# Antibody designs against a Larkinella HEPN domain-containing protein

Target sequence: MFESIRSYFRLNRLAKAIYEAQQNQYPTFVQAAQACHKLIRKTRKDYSIVKHQQDEVYWVVRAKSAKALAQEGHTIL

Starting antibody, numbered sequentially along each chain: VH: EVQLQQSGAELVRPGASVKLSCTASGFTITNKYMHWVKQRPEQGLEWIGRIYPKNGKTEYDPSFQGKATITADTSSNTAYLELSSLTSEDTAVYYCTRLTVKPNNYKIYWGQGTSVTVSS VL: DIQMTQSPASLSASVGETVTITCRASGNIFRQLAWYQQKQGKSPQLLVYNANKLADGVPSRFSGSGSGTQYSLKINSLQPEDFGSYYCQHGLLMYPWTFGGGTKLEVK

Predicted structure:
């Protein structure tokens, strides 16, 4: 029972993180880094670059989302 | 040019095991998740699980724990699905798949499917 | 786990008509939803991912929409090649993948 409740909240956080990542997808690290710098300047908030665990796609997301994506096996850069 | 070529149809008896294969061409499976999906005519599509061939790590849907075993051989560029203790519920078409994620260009490649028939 | 309820189970329509197929998720899936077409004797083919993004090569008469728990696939001006089965799917980047029960689209 408690394991099922923990899994539900983890999967919900992962879904939110993936949705955020899909709004900020880039084919190269350079493009992701440029976008990340612009977002930090605009919002004054920290952003991370996360690479998909197998494919060449780079996501720019907030720290909580980066952590959730890393737990799924993606790489924080 | 990406292709997933699956092994041929299987006619097997209840209680036996069967091992299906899925050989990739046009890419190397080593660093790519390979997935298996079951399709029964009246029950639709069911995800069985996936494997990361480089380290052999697997993940299964809970309903397939103890039924399915997914393995891979990177030297032959082949993923395998073994089904144990076969029953009539295992009669289905089995597909291997690979998802490719690129910005605004997701693709999923399917093998042609392998028919498994379990009959007494 | 997320359950997907797809409707209708079957649908008859004529060439040139517009049809809509729906999927309801048991909880918010944050647009992690795909649509597939499957013709008799063939493997499924991806039509839509991320709720509303057309896969490469899919005609623009197909469109996906929705958010939260409610999602739809719309096919404008049906063509003869559009008849077959359609499935929604929660997943792609999340696991397990969960499929709707399917919709068989038949010619009237």
């Amino acid at each position: 029972m408690f394991e099922s409740i923990r899994s539900y909240f983890r999967l919900n956080r992962l879904a939110k993180a993936i949705y955020e990542a899909q709004q900020n997808q880039y084919p190269t690290f350079v493009q992701a880094a440029q976008a990340c710098h612009k977002l930090i300047r605009k919002t004054r908030k920290d952003y991370s670059i996360v690479k998909h665990q197998q494919d060449e796609v780079y996501w720019v997301v907030r720290a909580k989302s980066a952590k959730a994506l890393a737990q799924e096996g993606h790489t924080i850069l | 040019e990406v292709q997933l070529q699956q092994s041929g149809a299987e006619l097997v008896r209840p209680g036996a095991s069967v091992k299906l294969s899925c050989t990739a061409s046009g890419f190397t499976i080593t660093n790519k998740y390979m997935h298996w999906v079951k399709q029964r005519p009246e029950q639709g599509l069911e995800w069985i699980g996936r494997i990361y061939p480089k380290n052999g790590k697997t993940e299964y849907d809970p309903s397939f724990q103890g039924k399915a075993t997914i393995t891979a051989d990177t030297s032959s560029n082949t993923a395998y699905l073994e089904l144990s203790s076969l029953t009539s519920e295992d009669t289905a078409v089995y597909y291997c798949t690979r998802l490719t994620v690129k910005p605004n260009n997701y693709k999923i490649y399917w093998g042609q499917g392998t028919s498994v028939t379990v009959s007494s | 786990d997320i359950q997907m309820t797809q409707s209708p189970a079957s649908l008859s329509a004529s060439v040139g008509e517009t049809v809509t197929i729906t999927c309801r998720a048991s909880g918010n899936i944050f647009r992690q939803l795909a649509w597939y077409q499957q013709k008799q004797g063939k493997s499924p083919q991806l039509l839509v991912y991320n709720a509303n993004k057309l896969a490469d090569g899919v005609p623009s008469r197909f469109s996906g929409s929705g958010s939260g728990t409610q999602y739809s696939l719309k096919i404008n001006s049906l063509q003869p090649e559009d008849f077959g089965s359609y499935y929604c799917q929660h997943g792609l980047l999340m696991y397990p993948w969960t499929f709707g029960g399917g919709t068989k689209l038949e010619v009237k």

All structures and outcomes here come from computational prediction, not from experiment.

## Design 1: heavy Y33I, R50L, V101I and light L93F

Problem: Heavy Y33 hydrogen-bonds to target Q53 and Q54, heavy R50 forms a salt bridge with target E72, and heavy V101 lies against target H52, D55 and V57. Light L93 meets target I18. How do these edits compare with the parent, the best design so far?

Solution: The design ranks far lower. It has no reliable predicted placement, so no edit can be singled out.

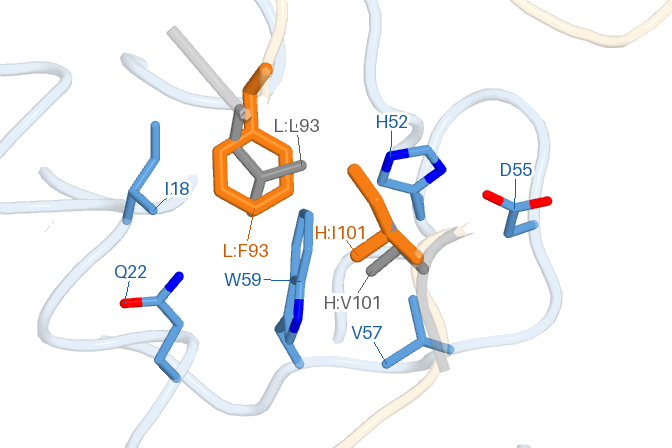
Heavy V101I and light L93F overlaid on the parent's pose near target I18, H52 and D55, with old side chains gray, new ones orange and target residues blue. Throughout, dashed lines are the polar contacts of just the one model drawn; the text follows the consensus of the predictions, so the two can differ.

## Design 2: light N50Y

Problem: Light N50, in CDR-L2, hydrogen-bonds to target Q22. What does tyrosine do here?

Solution: The edit is predicted to be harmful. The ring rests against target Y19 and Q22 and bonds to Q23 instead. The added surface apparently does not repay the lost Q22 bond.

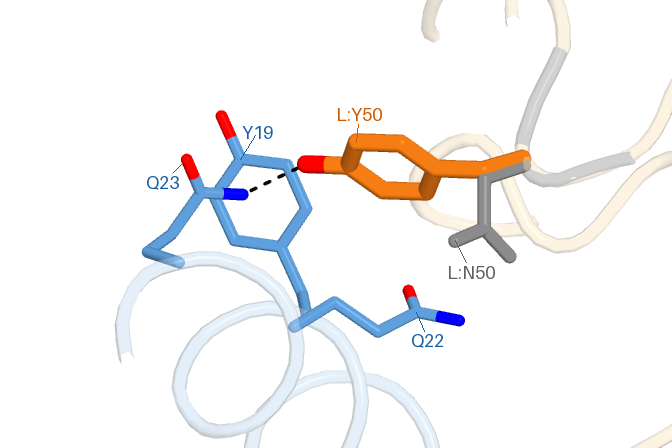
Light N50Y with target Y19, Q22 and Q23.

## Design 3: heavy K32N, T100E, V101I and light R31G

Problem: Heavy K32 bonds to the target Q54 backbone and pairs with D55, which heavy T100 grazes and heavy V101 contacts. Light R31 leans on target Y19. How does this combination fare?

Solution: Predicted binding is much worse, and the complex is too uncertain to read. Removing a positive charge and adding a negative one near target D55 may contribute.

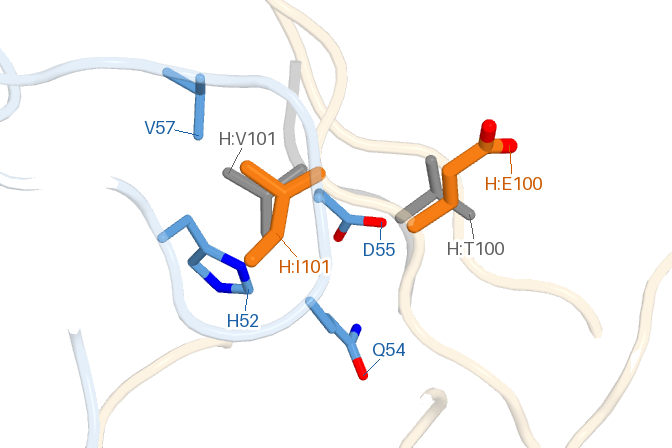
Heavy V101I and T100E overlaid on the parent's pose near target H52, Q54, D55 and V57.

## Design 4: light Y95W

Problem: Light Y95, in CDR-L3, only brushes target E72. What follows from a larger ring?

Solution: The design ranks higher and becomes the parent. W95 lies against target R10, makes a backbone hydrogen bond with it, and bonds to E72. The broad indole, with its NH donor, probably bridges these residues better. Heavy Y52 also gains contact with target Q53, and heavy N104 bonds to target Q25.

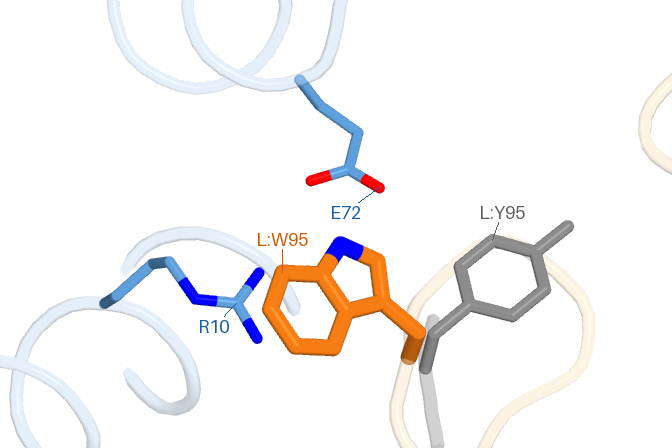
Light Y95W with target R10 and E72.

## Design 5: light L93K

Problem: Light L93 sits against target I18 and W59. How does lysine compare?

Solution: It is predicted to be very harmful. K93 still reaches target I18 but loses W59, and the bond from heavy N104 to target Q25 disappears. This hydrophobic patch probably offers a charge little compensation for shedding water.

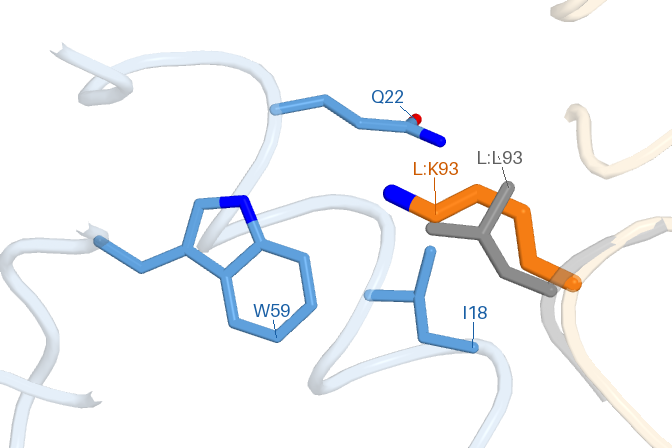
Light L93K with target I18, Q22 and W59.

## Design 6: heavy N31G, Y52I, L99F and light N50D

Problem: Heavy N31 and L99 skim target Q54, with L99 also near D55. Heavy Y52 rests on target Q53, and light N50 bonds to target Q22. What is their joint effect when edited?

Solution: The design falls far below the parent. All the new side chains make only marginal contact, and light D50 loses the Q22 bond. Heavy R50 and light W95 also lose their bonds to target E72. These losses may add up, but their shares are unknown.

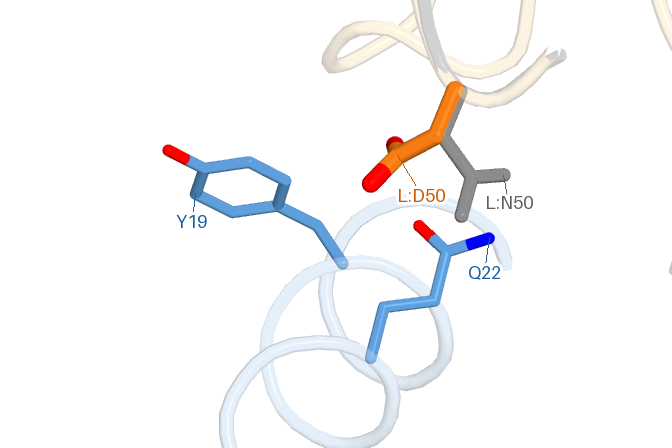
Light N50D with target Y19 and Q22.

## Design 7: heavy T100E and light L92I, M94G, W95P

Problem: Heavy T100 grazes target D55, and light L92 has no consistent partner. Light M94 covers target L11, L14, A15 and I18, while light W95 holds target R10 and E72. Where does this design rank?

Solution: It ranks far lower, with no dependable binding arrangement. Glycine and proline remove much of CDR-L3's contact surface and may reshape the loop, a plausible but unisolated cause.

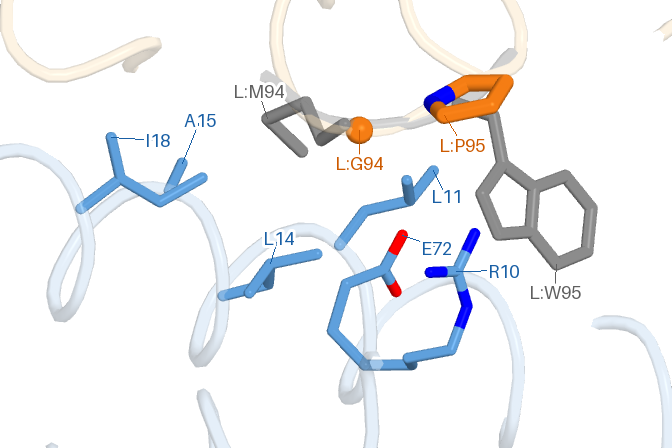
Light M94G and W95P overlaid on the parent's pose near target R10, L11, L14, I18 and E72.

## Design 8: heavy V101H

Problem: Heavy V101, in CDR-H3, now contacts target H52 and D55, with a backbone hydrogen bond to D55. What does histidine change?

Solution: The edit is predicted to be harmless, and the parent stays. H101 keeps the backbone bond, bonds to target Q25 and reaches V57 and W59. Heavy K32 and R50 lose their salt bridges, so gains and losses may cancel.

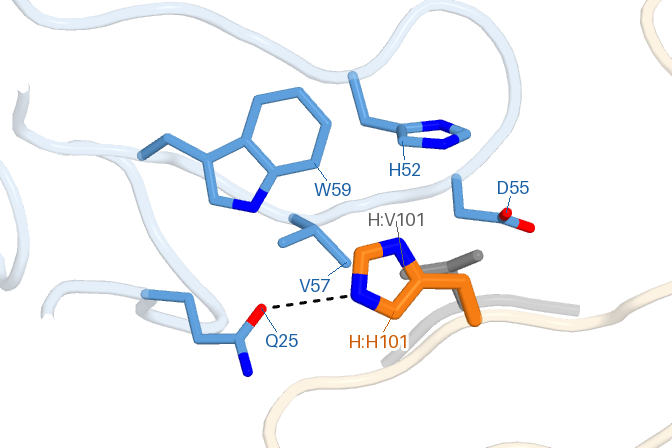
Heavy V101H with target Q25, H52, D55, V57 and W59.

## Design 9: light F30R

Problem: Light F30, in CDR-L1, lies along target helix residues N12, A15, K16 and Y19. How does arginine fare?

Solution: The design is predicted to bind much worse. R30 retains only target A15 and K16, and its positive charge sits close to that lysine's. Repulsion and lost aromatic packing are the likely costs.

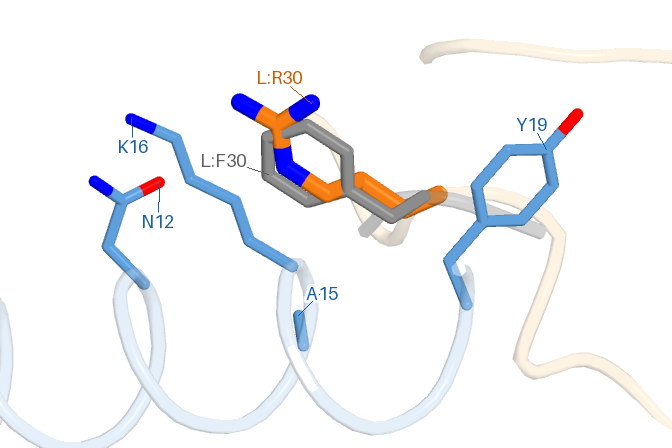
Light F30R with target N12, A15, K16 and Y19.

## Design 10: heavy Y52L

Problem: Heavy Y52, in CDR-H2, rests on target Q53. Does the ring matter?

Solution: The rank is about the same, and the parent stays. L52 hardly reaches target Q53, suggesting that this contact contributes little.

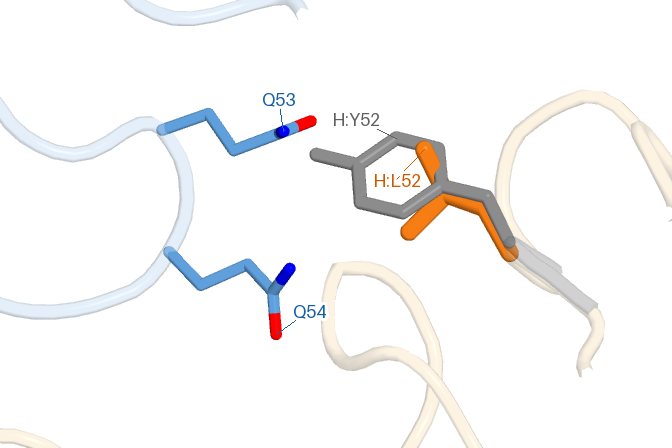
Heavy Y52L with target Q53 and Q54.

## Design 11: heavy V101K

Problem: Heavy V101 contacts target H52 and D55. What happens with lysine?

Solution: Predicted binding is far worse. K101 keeps target H52 and the D55 backbone bond, and bonds to Q25, while heavy P103 and N104 lose their Q25 contacts. It forms no salt bridge with D55. Since the usually neutral histidine is tolerated, an unpaired charge may be the trouble.

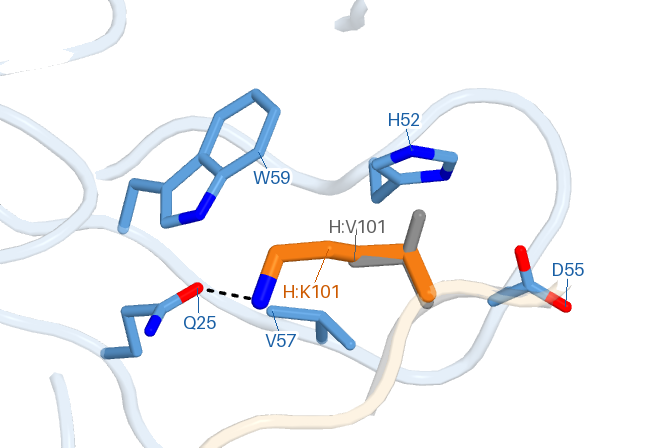
Heavy V101K with target Q25, H52, D55, V57 and W59.

## Design 12: heavy V101I

Problem: Heavy V101 still sits by target H52 and D55. What does isoleucine do on its own?

Solution: It is predicted to be helpful, and this design becomes the parent. I101 keeps those contacts and adds target V57, although heavy N104 loses its bond to target Q25. The extra carbon probably fills the space better. Its presence in designs 1 and 3 shows how a combination can hide a useful edit.

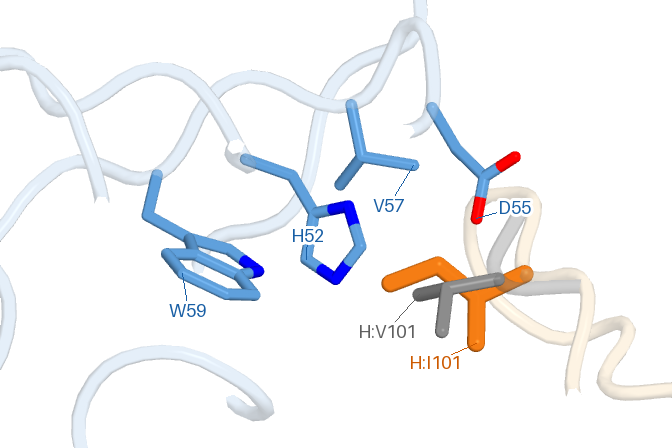
Heavy V101I with target H52, D55, V57 and W59.

## Design 13: heavy N31S, T100E, N105G and light W95F

Problem: Heavy N31 and T100 brush target Q54 and D55, respectively, and heavy N105 has no regular contact. Light W95 lies against and bonds to target R10. How does this set compare?

Solution: It ranks much lower. Heavy S31, E100 and G105 remain marginal or out of contact, while light F95 loses target R10. That loss fits design 4, but an acid near target D55 could also hurt.

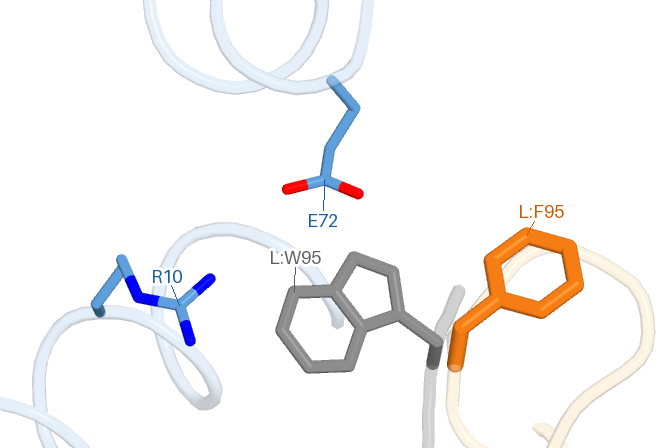
Light W95F with target R10 and E72.

## Design 14: heavy T100R

Problem: Heavy T100 grazes target D55. What comes of a positive charge here?

Solution: The edit is predicted to be neutral, so the parent stays. R100 also just skims target D55 and forms no salt bridge. Nearness to an opposite charge seems insufficient.

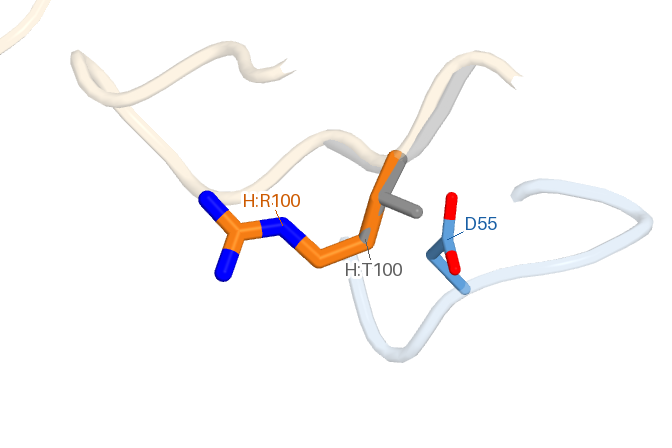
Heavy T100R with target D55.

## Design 15: light Q32A

Problem: Light Q32, in CDR-L1, contacts target A15 and I18 and hydrogen-bonds to Q22. What does shortening it do?

Solution: The design is predicted to bind worse. A32 keeps no consistent contact, so glutamine's length and amide probably help hold the target helix.

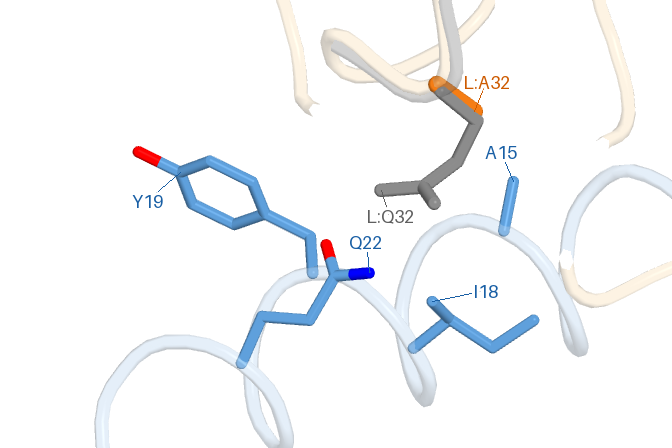
Light Q32A with target A15, I18, Y19 and Q22.

## Design 16: heavy R98K and light R31K, N50T, M94L

Problem: Heavy R98 forms a salt bridge with target D55. Light R31 meets target Y19, light N50 bonds to target Q22, and light M94 covers target L11, L14, A15 and I18. What do these edits do together?

Solution: The design ranks higher and becomes the parent. Heavy K98 loses the salt bridge, but light K31 adds a hydrogen bond to target Y19. Light T50 keeps the Q22 bond while nestling against target Y19 and Q22, and light L94 preserves methionine's contacts. A closer fit to the helix may explain the gain, though no single edit can take credit.

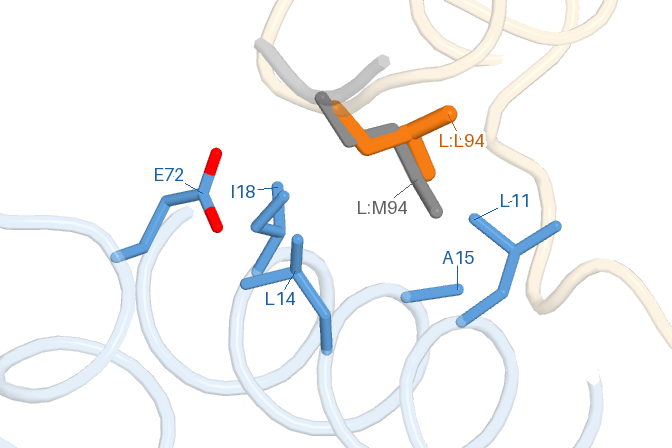
Light M94L with target L11, L14, A15, I18 and E72.

## The final design and what the target wants

Design 16 is the best overall, ranking far above the start with a confidently predicted interface. It carries heavy R98K and V101I and light R31K, N50T, M94L and Y95W.

Final sequence: VH: EVQLQQSGAELVRPGASVKLSCTASGFTITNKYMHWVKQRPEQGLEWIGRIYPKNGKTEYDPSFQGKATITADTSSNTAYLELSSLTSEDTAVYYCTKLTIKPNNYKIYWGQGTSVTVSS VL: DIQMTQSPASLSASVGETVTITCRASGNIFKQLAWYQQKQGKSPQLLVYTANKLADGVPSRFSGSGSGTQYSLKINSLQPEDFGSYYCQHGLLLWPWTFGGGTKLEVK

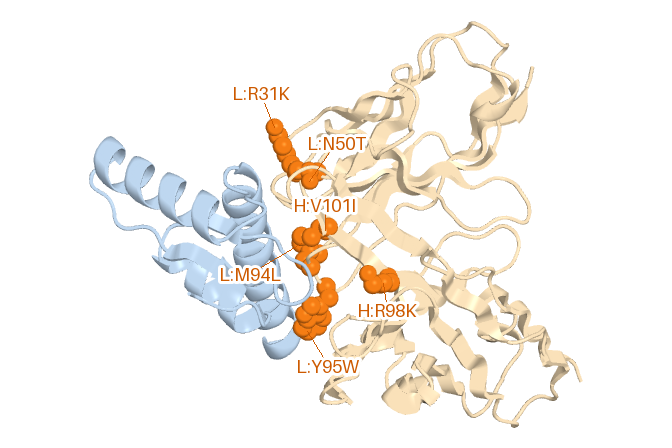
The final complex, with the target pale blue, the antibody pale orange and side chains that differ from the start as orange spheres.

Along the target helix, the predictions favor hydrophobic side chains: light F30 against target A15 and K16, and light L93 against target I18. Light L94 covers the neighboring nonpolar patch, though its edit is never tested alone. Tryptophan at light 95 suits target R10 and E72. Target Q22 appears to want hydrogen-bond partners, namely glutamine at light 32 and a small, neutral polar residue at light 50.

At target H52, D55 and V57, the predictions favor isoleucine at heavy 101. Heavy K32, Y33, R50 and P103 supply further contacts but are not tested individually. Heavy 52 tolerates leucine, and heavy 100 tolerates arginine.

The predictions argue against arginine at light 30, lysine at light 93 or heavy 101, tyrosine at light 50 and alanine at light 32. Glutamate at heavy 100 is suspect, but it appears only alongside other edits.